# Tuning a minibinder against a Streptococcus suis YlbF family regulator

Target, the YlbF family regulator (possibly just one domain): MELWKDAIYEVLRTFKSSDLMANYTLTLEAVKNDLKSKQLLDDYRRMGIDIRRREQFNKFVSEEEYRIYNEAAENLSQDNILTKFLEYDNQMVDFIEHLDKAIRNCIKEEFTTVYGDNQEQ

Starting binder, 82 residues: NIDFYDIDDDEDDLEEFKEEVKDYLEDEYGVDFDDEEKLKLLDEFVEVLVDFVKFFKSIGFLLENDQVEIVLRAFIIHIVNN

Computed backbone of the complex, before any changes:
């Protein structure tokens, strides 16, 4: 039985033709074509990945490193090209969260039918 | 803890990644891979997970490790109850 597998691939297939996909890729291309904006985004993402990896693996992150990361975030928000991109990047985050709920609902229905005791928020 | 930021297309890396996913599920969620059906489900899951991550990577979206865990958690519930 592969209902969860089929659901994931169907969502991705449907997403490929969505307005969100089109707008995300369009605004990201605008960022990539501007040297300053690209550097700001790349630096912010590298810092974020490093911090989140260290947090995930229980490694120390200093107050200074958090401060530098927050300054990088403010620099992103001041860039006009990045502001447009970030609007759709935030919608991508929302989409992933909705995908999670859809997957959980598919699994919950399957187990609720059999076991009758699997309610999640 | 699995690090999804570095997923790669190389077949040798994919087998190592599969072992990491297996160890993670055993250690963190107590999944027991004691039969061929569960091992087959693991193979199918890793395939889907890699496809999911590679799709968002190919469009330039930075998929966070906790977002990938959303898909992993759904699969864990399926494995534990089957």
């Amino acid at each position: 039985m592969e209902l969860w597998k089929d659901a994931i691939y169907e969502v991705l297939r449907t997403f490929k033709s969505s307005d969100l996909m089109a707008n995300y890729t369009l605004t990201l291309e605008a960022v990539k074509n501007d040297l300053k904006s690209k550097q700001l985004l790349d630096d912010y993402r590298r810092m974020g990945i490093d911090i989140r990896r260290r947090e995930q693996f229980n490694k120390f992150v200093s107050e200074e490193e958090y401060r530098i990361y927050n300054e990088a975030a403010e620099n992103l928000s001041q860039d006009n090209i990045l502001t447009k991109f970030l609007e759709y990047d935030n919608q991508m985050v929302d989409f992933i969260e909705h995908l999670d709920k859809a997957i959980r609902n598919c699994i919950k229905e399957e187990f609720t039918t059999v076991y009758g005791d699997n309610q999640e928020q | 803890n699995i690090d999804f930021y570095d997923i790669d297309d190389d077949e040798d890396d994919l087998e190592e990644f599969k072992e990491e996913v297996k160890d993670y599920l055993e250690d963190e969620y107590g999944v027991d891979f004691d039969d061929e059906e569960k091992l087959k489900l693991l193979d199918e899951f890793v395939e889907v997970l890699v496809d999911f991550v590679k799709f968002f990577k190919s469009i330039g979206f930075l998929l966070e490790n906790d977002q990938v865990e959303i898909v992993l958690r759904a699969f864990i519930i399926h494995i534990v109850n089957n």

The site is largely helical, with hydrophobic target residues such as L12, F15, M92 and I96 bordered by R45, R52, R53 and Q56. The binder meets it with helices 2 and 3, the loop joining them, and its N-terminal tail. Nothing here is measured; every structure and effect is predicted.

Swaps are always in the binder, and each step builds on the incumbent, the best design so far.

## The connecting loop, tail and helix 2

The first step is E44R/F61I. Binder E44 sits near the like-charged target E2, while F61, in the connecting loop, rests against target Y24, M92 and V93. Carrying these swaps, the binder is predicted to be severely impaired relative to the incumbent. No reliable pose emerges. Isoleucine may fill the aromatic ring's space poorly, though arginine could share the blame.

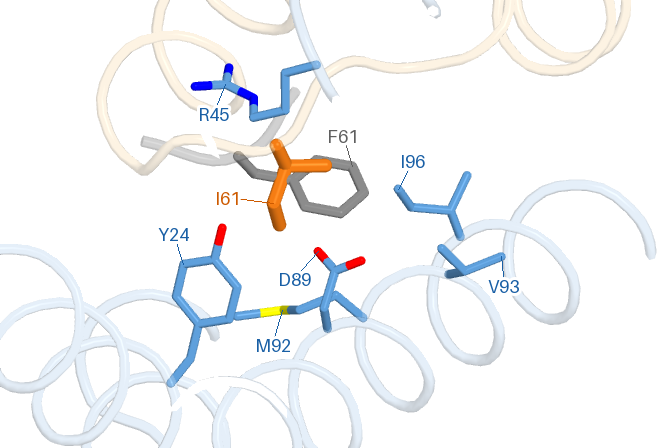
F61I near target Y24, M92 and V93, with the old side chain gray, the new one orange and target residues blue. In every panel, a dashed line is a polar contact in that particular model; the discussion ignores those that don't recur across predictions.

Next is I2Y/E64V. Binder I2 hydrogen-bonds through its backbone to target Q56, and E64 forms a salt bridge with target R52. Binding-wise, the variant is computed to be impaired. Its placement is uncertain, but valine cannot pair with arginine, which is one plausible cost.

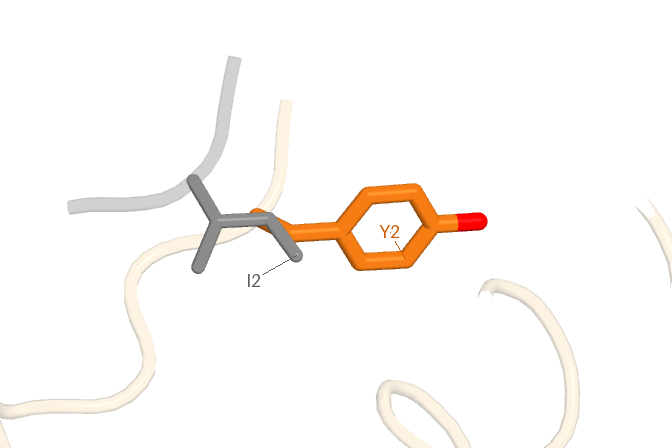
I2Y, with no target residue close enough to draw.

I59W/L62W changes the end of helix 2, where I59 touches target F15 and M21, and the loop, where L62 touches target R45 and I49. The predicted summary: a large setback. The binder has no convincing pose, perhaps because one or both tryptophans are too bulky.

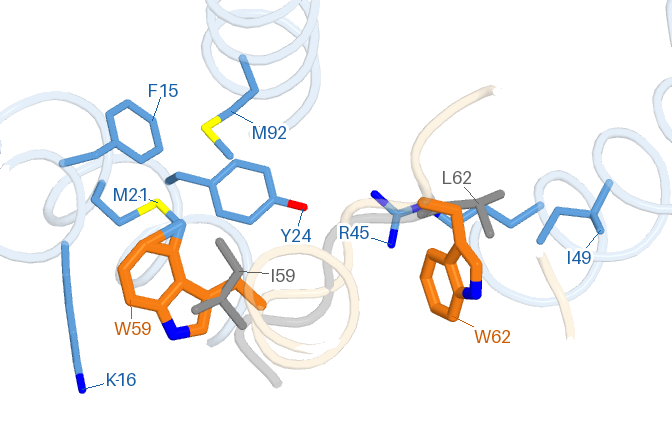
I59W/L62W among target F15, M21, R45 and I49.

In Y5L/V48W/N81L, binder Y5 lies against target I49 and R53, V48 nestles among target W4, K5, I8 and Y9, and N81 grazes target F111 and Y115. With these swaps, modelled binding falls far below the incumbent's. The pose is unresolved. Tryptophan in valine's snug space is a likely culprit, but it isn't tested alone.

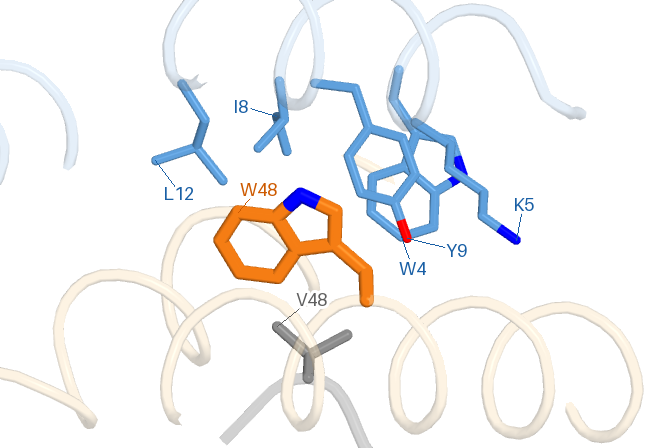
V48W beside target W4, K5, I8 and Y9.

## The N-terminal contacts and helix 3

Now comes N1S/D12E/E44D. Binder N1 touches target Q56 and F57, hydrogen-bonding to the Q56 backbone. D12 has no steady partner, and E44 still neighbors target E2. In predicted binding, this variant is improved, and it becomes the incumbent. S1 stays against Q56, E12 remains free, and D44 gains a salt bridge to target K5 while staying near E2. The shorter acid may line up better with the lysine, though the three swaps share the credit.

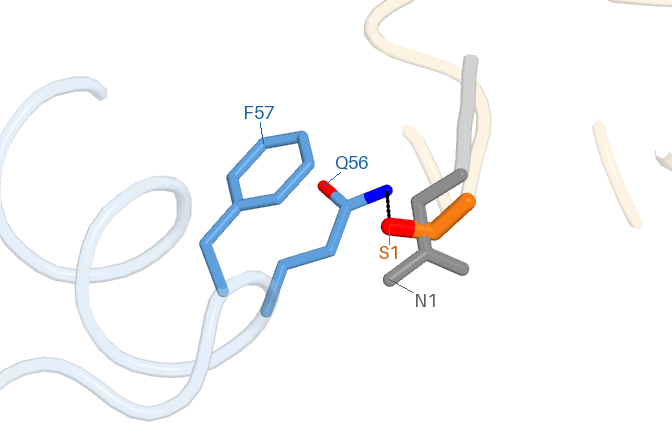
N1S beside target Q56 and F57.

L63E/V80I/N81S alters binder L63, which leans on target I96, and two helix 3 residues without lasting contacts. Summary of the prediction: a major setback. No dependable pose is found. A charge beside hydrophobic I96 could be the problem.

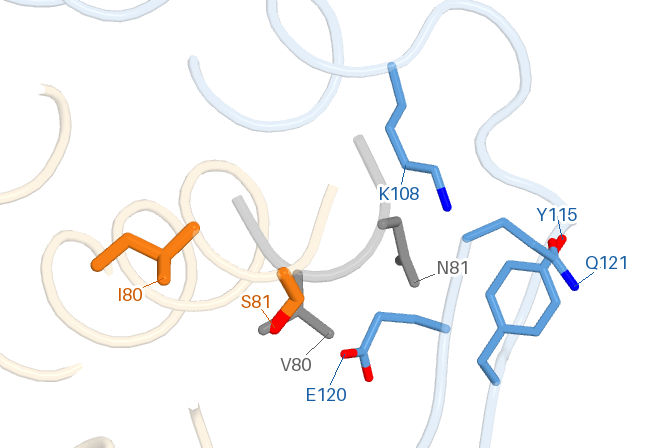
V80I/N81S with target K108, Y115, E120 and Q121.

With E47S/Q67I, binder E47 only brushes target K5 and Y9, while Q67, early in helix 3, sits against target I96. Carrying the pair, the binder is expected to bind far more weakly than the incumbent. Its position is unsettled, and the old contacts don't explain so large a drop.

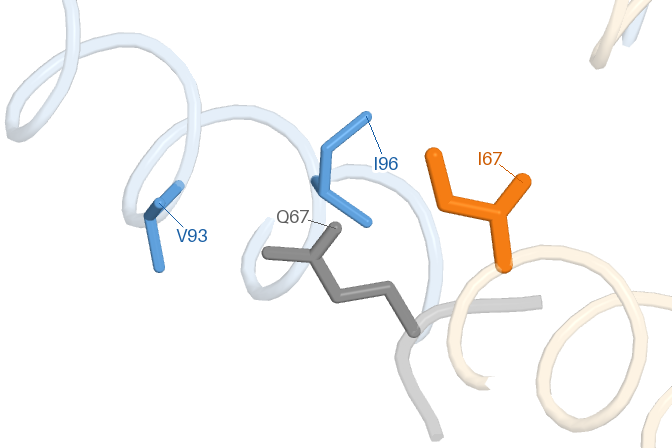
Q67I near target V93 and I96.

I7L/A74P changes a tail residue without a steady partner and a helix 3 alanine that skims target I103 and R104. Binding-wise, the variant is predicted to be improved, so both swaps carry forward. L7 stays free, P74 settles against I103, and binder L41 and D44 now reach target M1. Proline often disrupts helices, but here its ring may add useful hydrophobic surface or adjust the helix's fit.

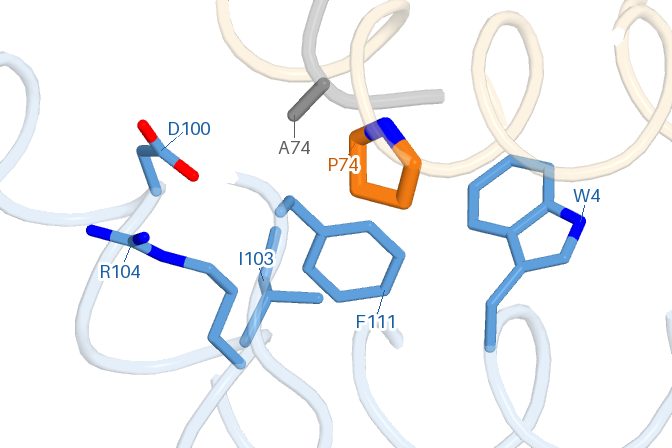
A74P among target W4, D100, I103 and R104.

## Helix 2 and the turn into helix 3

L14I/L39E involves residues in helices 1 and 2, neither steadily touching the target. The computed summary: a neutral change, and the incumbent stays. Both positions remain out of contact, which probably explains the tolerance, although binder D44 loses target M1.

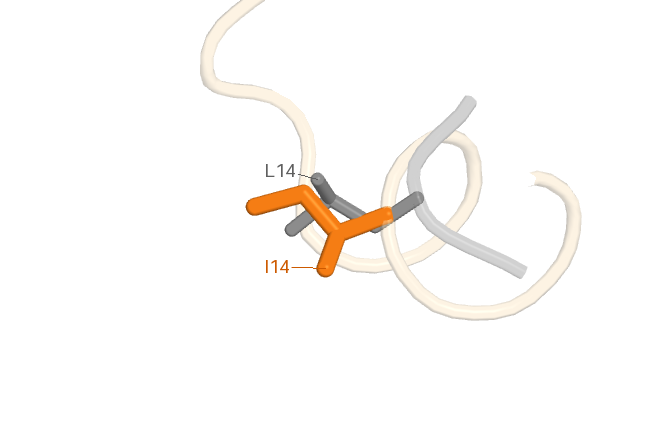
L14I, with no target residue within drawing range.

In F52M/L63R/N65H, binder F52 presses on target L12 and L99, L63 now only grazes target I96, and N65 hydrogen-bonds to target Q56. So modified, the binder is modelled as greatly impaired against the incumbent. The pose shifts. M52 touches L99 and target I103 but leaves L12, R63 nears the like-charged target K32, and H65 moves to target R45. The tail loses target Q56 and a salt bridge to R53, which new contacts with target K108 and F111 apparently cannot offset.

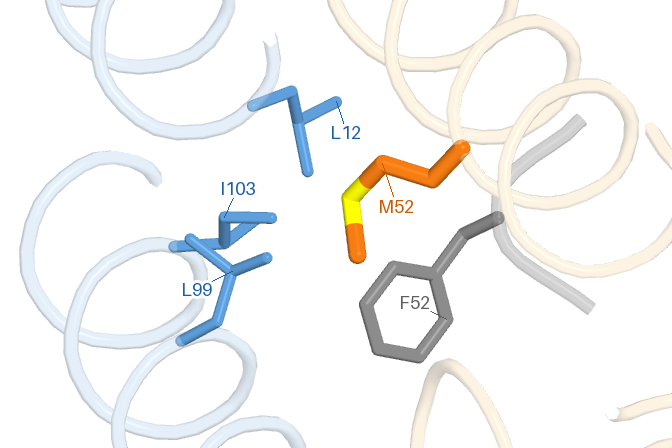
F52M with target L12, L99 and I103.

K40E/V68A changes residues in helices 2 and 3 that have no regular target partner. For binding, the variant is predicted to be improved, and it takes over as incumbent. Neither new residue makes steady contact. Elsewhere, binder I70 gains target L99 and I103, and R73 gains I103, while F45 and V48 leave target W4 and D44 leaves M1. The benefit looks indirect, possibly a reseating of helix 3.

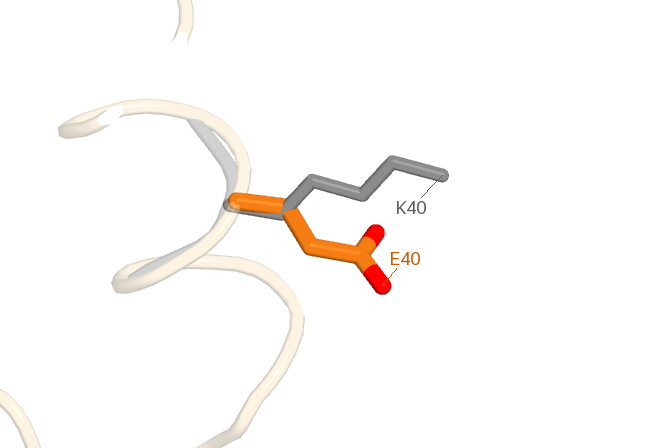
K40E, with no target residue near enough to show.

Next, I59F/N65E replaces binder I59, now touching target M21, and N65, the hydrogen-bond partner of target Q56. The predicted verdict: a setback. F59 reaches target F15, M21, Y24 and M92, but E65 scarcely meets Q56, and the tail loses Q56 and I49. Extra hydrophobic contact seemingly doesn't repay the disturbance around Q56.

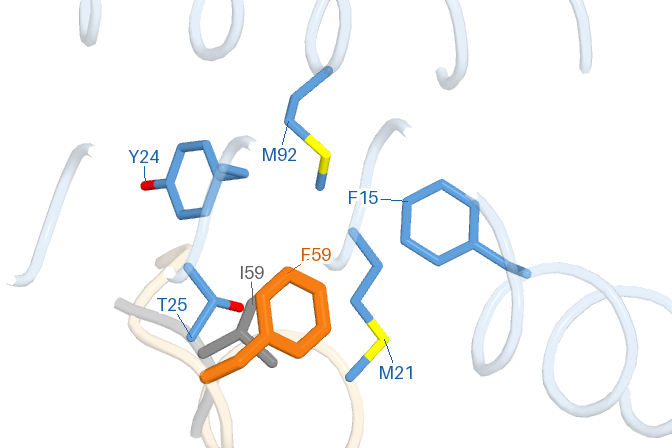
I59F among target F15, M21, Y24 and M92.

V48I/L62A pairs binder V48, against target K5, I8 and Y9, with L62, against target R45 and I49. Carrying both, the binder is essentially unchanged in predicted binding, and the incumbent stays. I48 keeps valine's partners, while A62 keeps only R45. Binder Y5 loses its hydrogen bond to target R52, and Y29 and I77 gain contacts near the target's C-terminus. Small gains and losses may cancel.

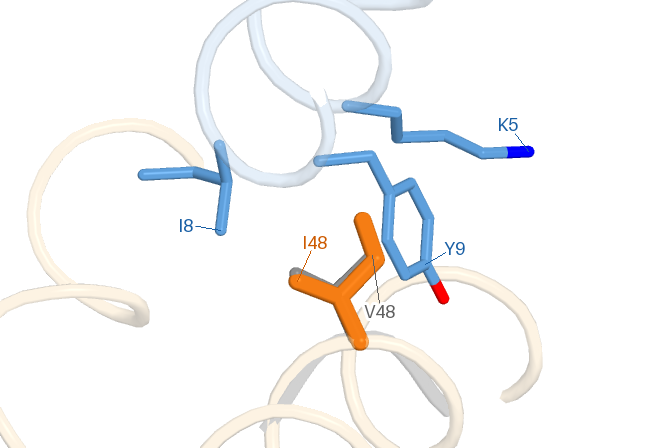
V48I beside target K5, I8 and Y9.

## The aromatic contacts and the start of helix 2

In Y5E/V71R, binder Y5 lies on target I49 and R53 and hydrogen-bonds to R52, while V71 touches target I8. Binding-wise, the variant is computed to be badly impaired. It adopts a different pose, with E5 lacking a steady partner and R71 just brushing target V93. Both swaps put charge where nonpolar surface met the target, a likely reason.

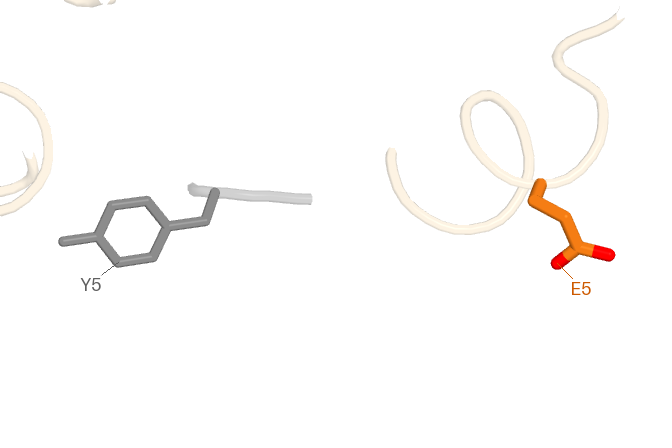
Y5E, with no target residue close enough to appear.

F61Q/E64H revisits the loop, where binder F61 contacts target Y24, M92, V93 and I96, and E64 pairs with target R52. Summary, as modelled: a severe setback. No trustworthy pose results. Removing both an aromatic anchor and an acidic partner for arginine probably leaves the loop with little grip.

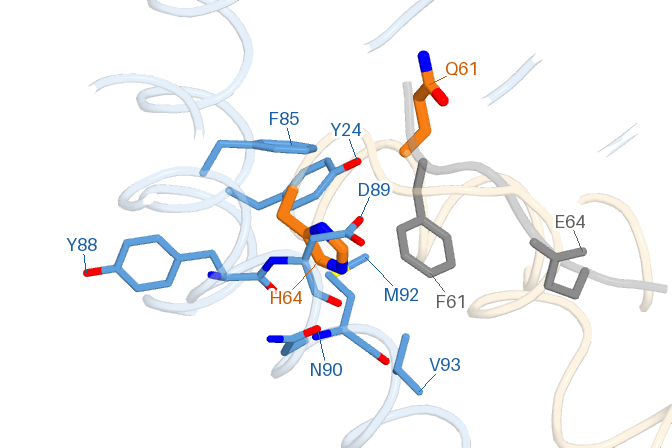
F61Q/E64H with target Y24, D89, M92 and V93.

E40K/L41A restores lysine at a position without steady contact and trims binder L41, which touches target M1. With this pair, the binder is predicted to be impaired relative to the incumbent. Neither new residue holds the target. Binder F45 and V48 regain target W4, but F45 loses M1, F52 loses L99, and the D44 salt bridge to target K5 breaks. Either swap could be reseating helix 2.

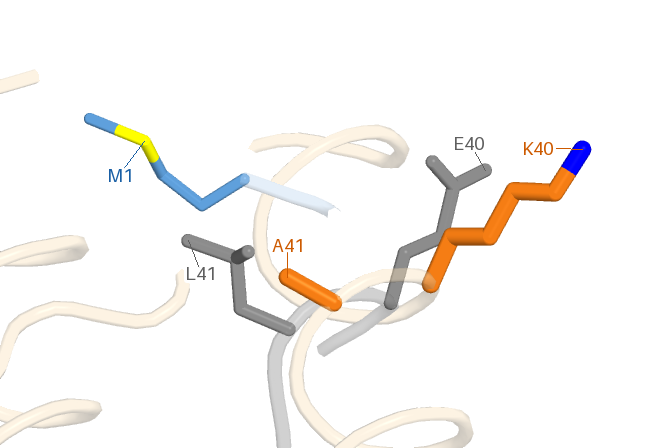
E40K/L41A near target M1.

## What this surface wants

The best design carries N1S/I7L/D12E/K40E/E44D/V68A/A74P. It is predicted to bind far better than the start, with a confidently modelled interface.

Its sequence: SIDFYDLDDDEEDLEEFKEEVKDYLEDEYGVDFDDEEKLELLDDFVEVLVDFVKFFKSIGFLLENDQAEIVLRPFIIHIVNN

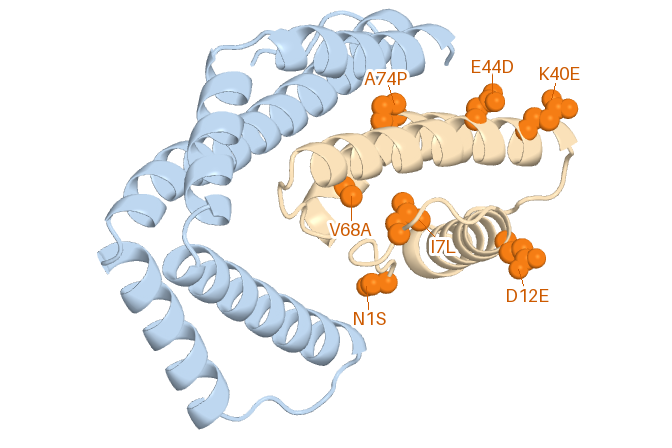
The final complex, target pale blue and binder pale orange, with side chains that differ from the start as orange spheres.

The predictions favor keeping a hydrophobic center: binder F52, F55 and F56 around target L12, and F61 against target Y24, M92, V93 and I96. Around it they favor modest nonpolar side chains, with valine or isoleucine at binder position 48, isoleucine at 59, leucine at 41, and I70, V71 and P74 along helix 3.

At the edges, they favor acids facing the target's basic residues: binder D3 and D6 with target R53, E64 with R52, and D44 with K5. Binder Y5 is worth keeping against target I49 and R53, as are the hydrogen bonds from the tail and N65 to target Q56.

They disfavor designs with tryptophan at binder positions 48, 59 or 62, charge at 5, 63 or 71, or replacements for F52, F61, E64, N65 or Q67. Every swap comes with companions, so these are leads about individual positions rather than isolated effects.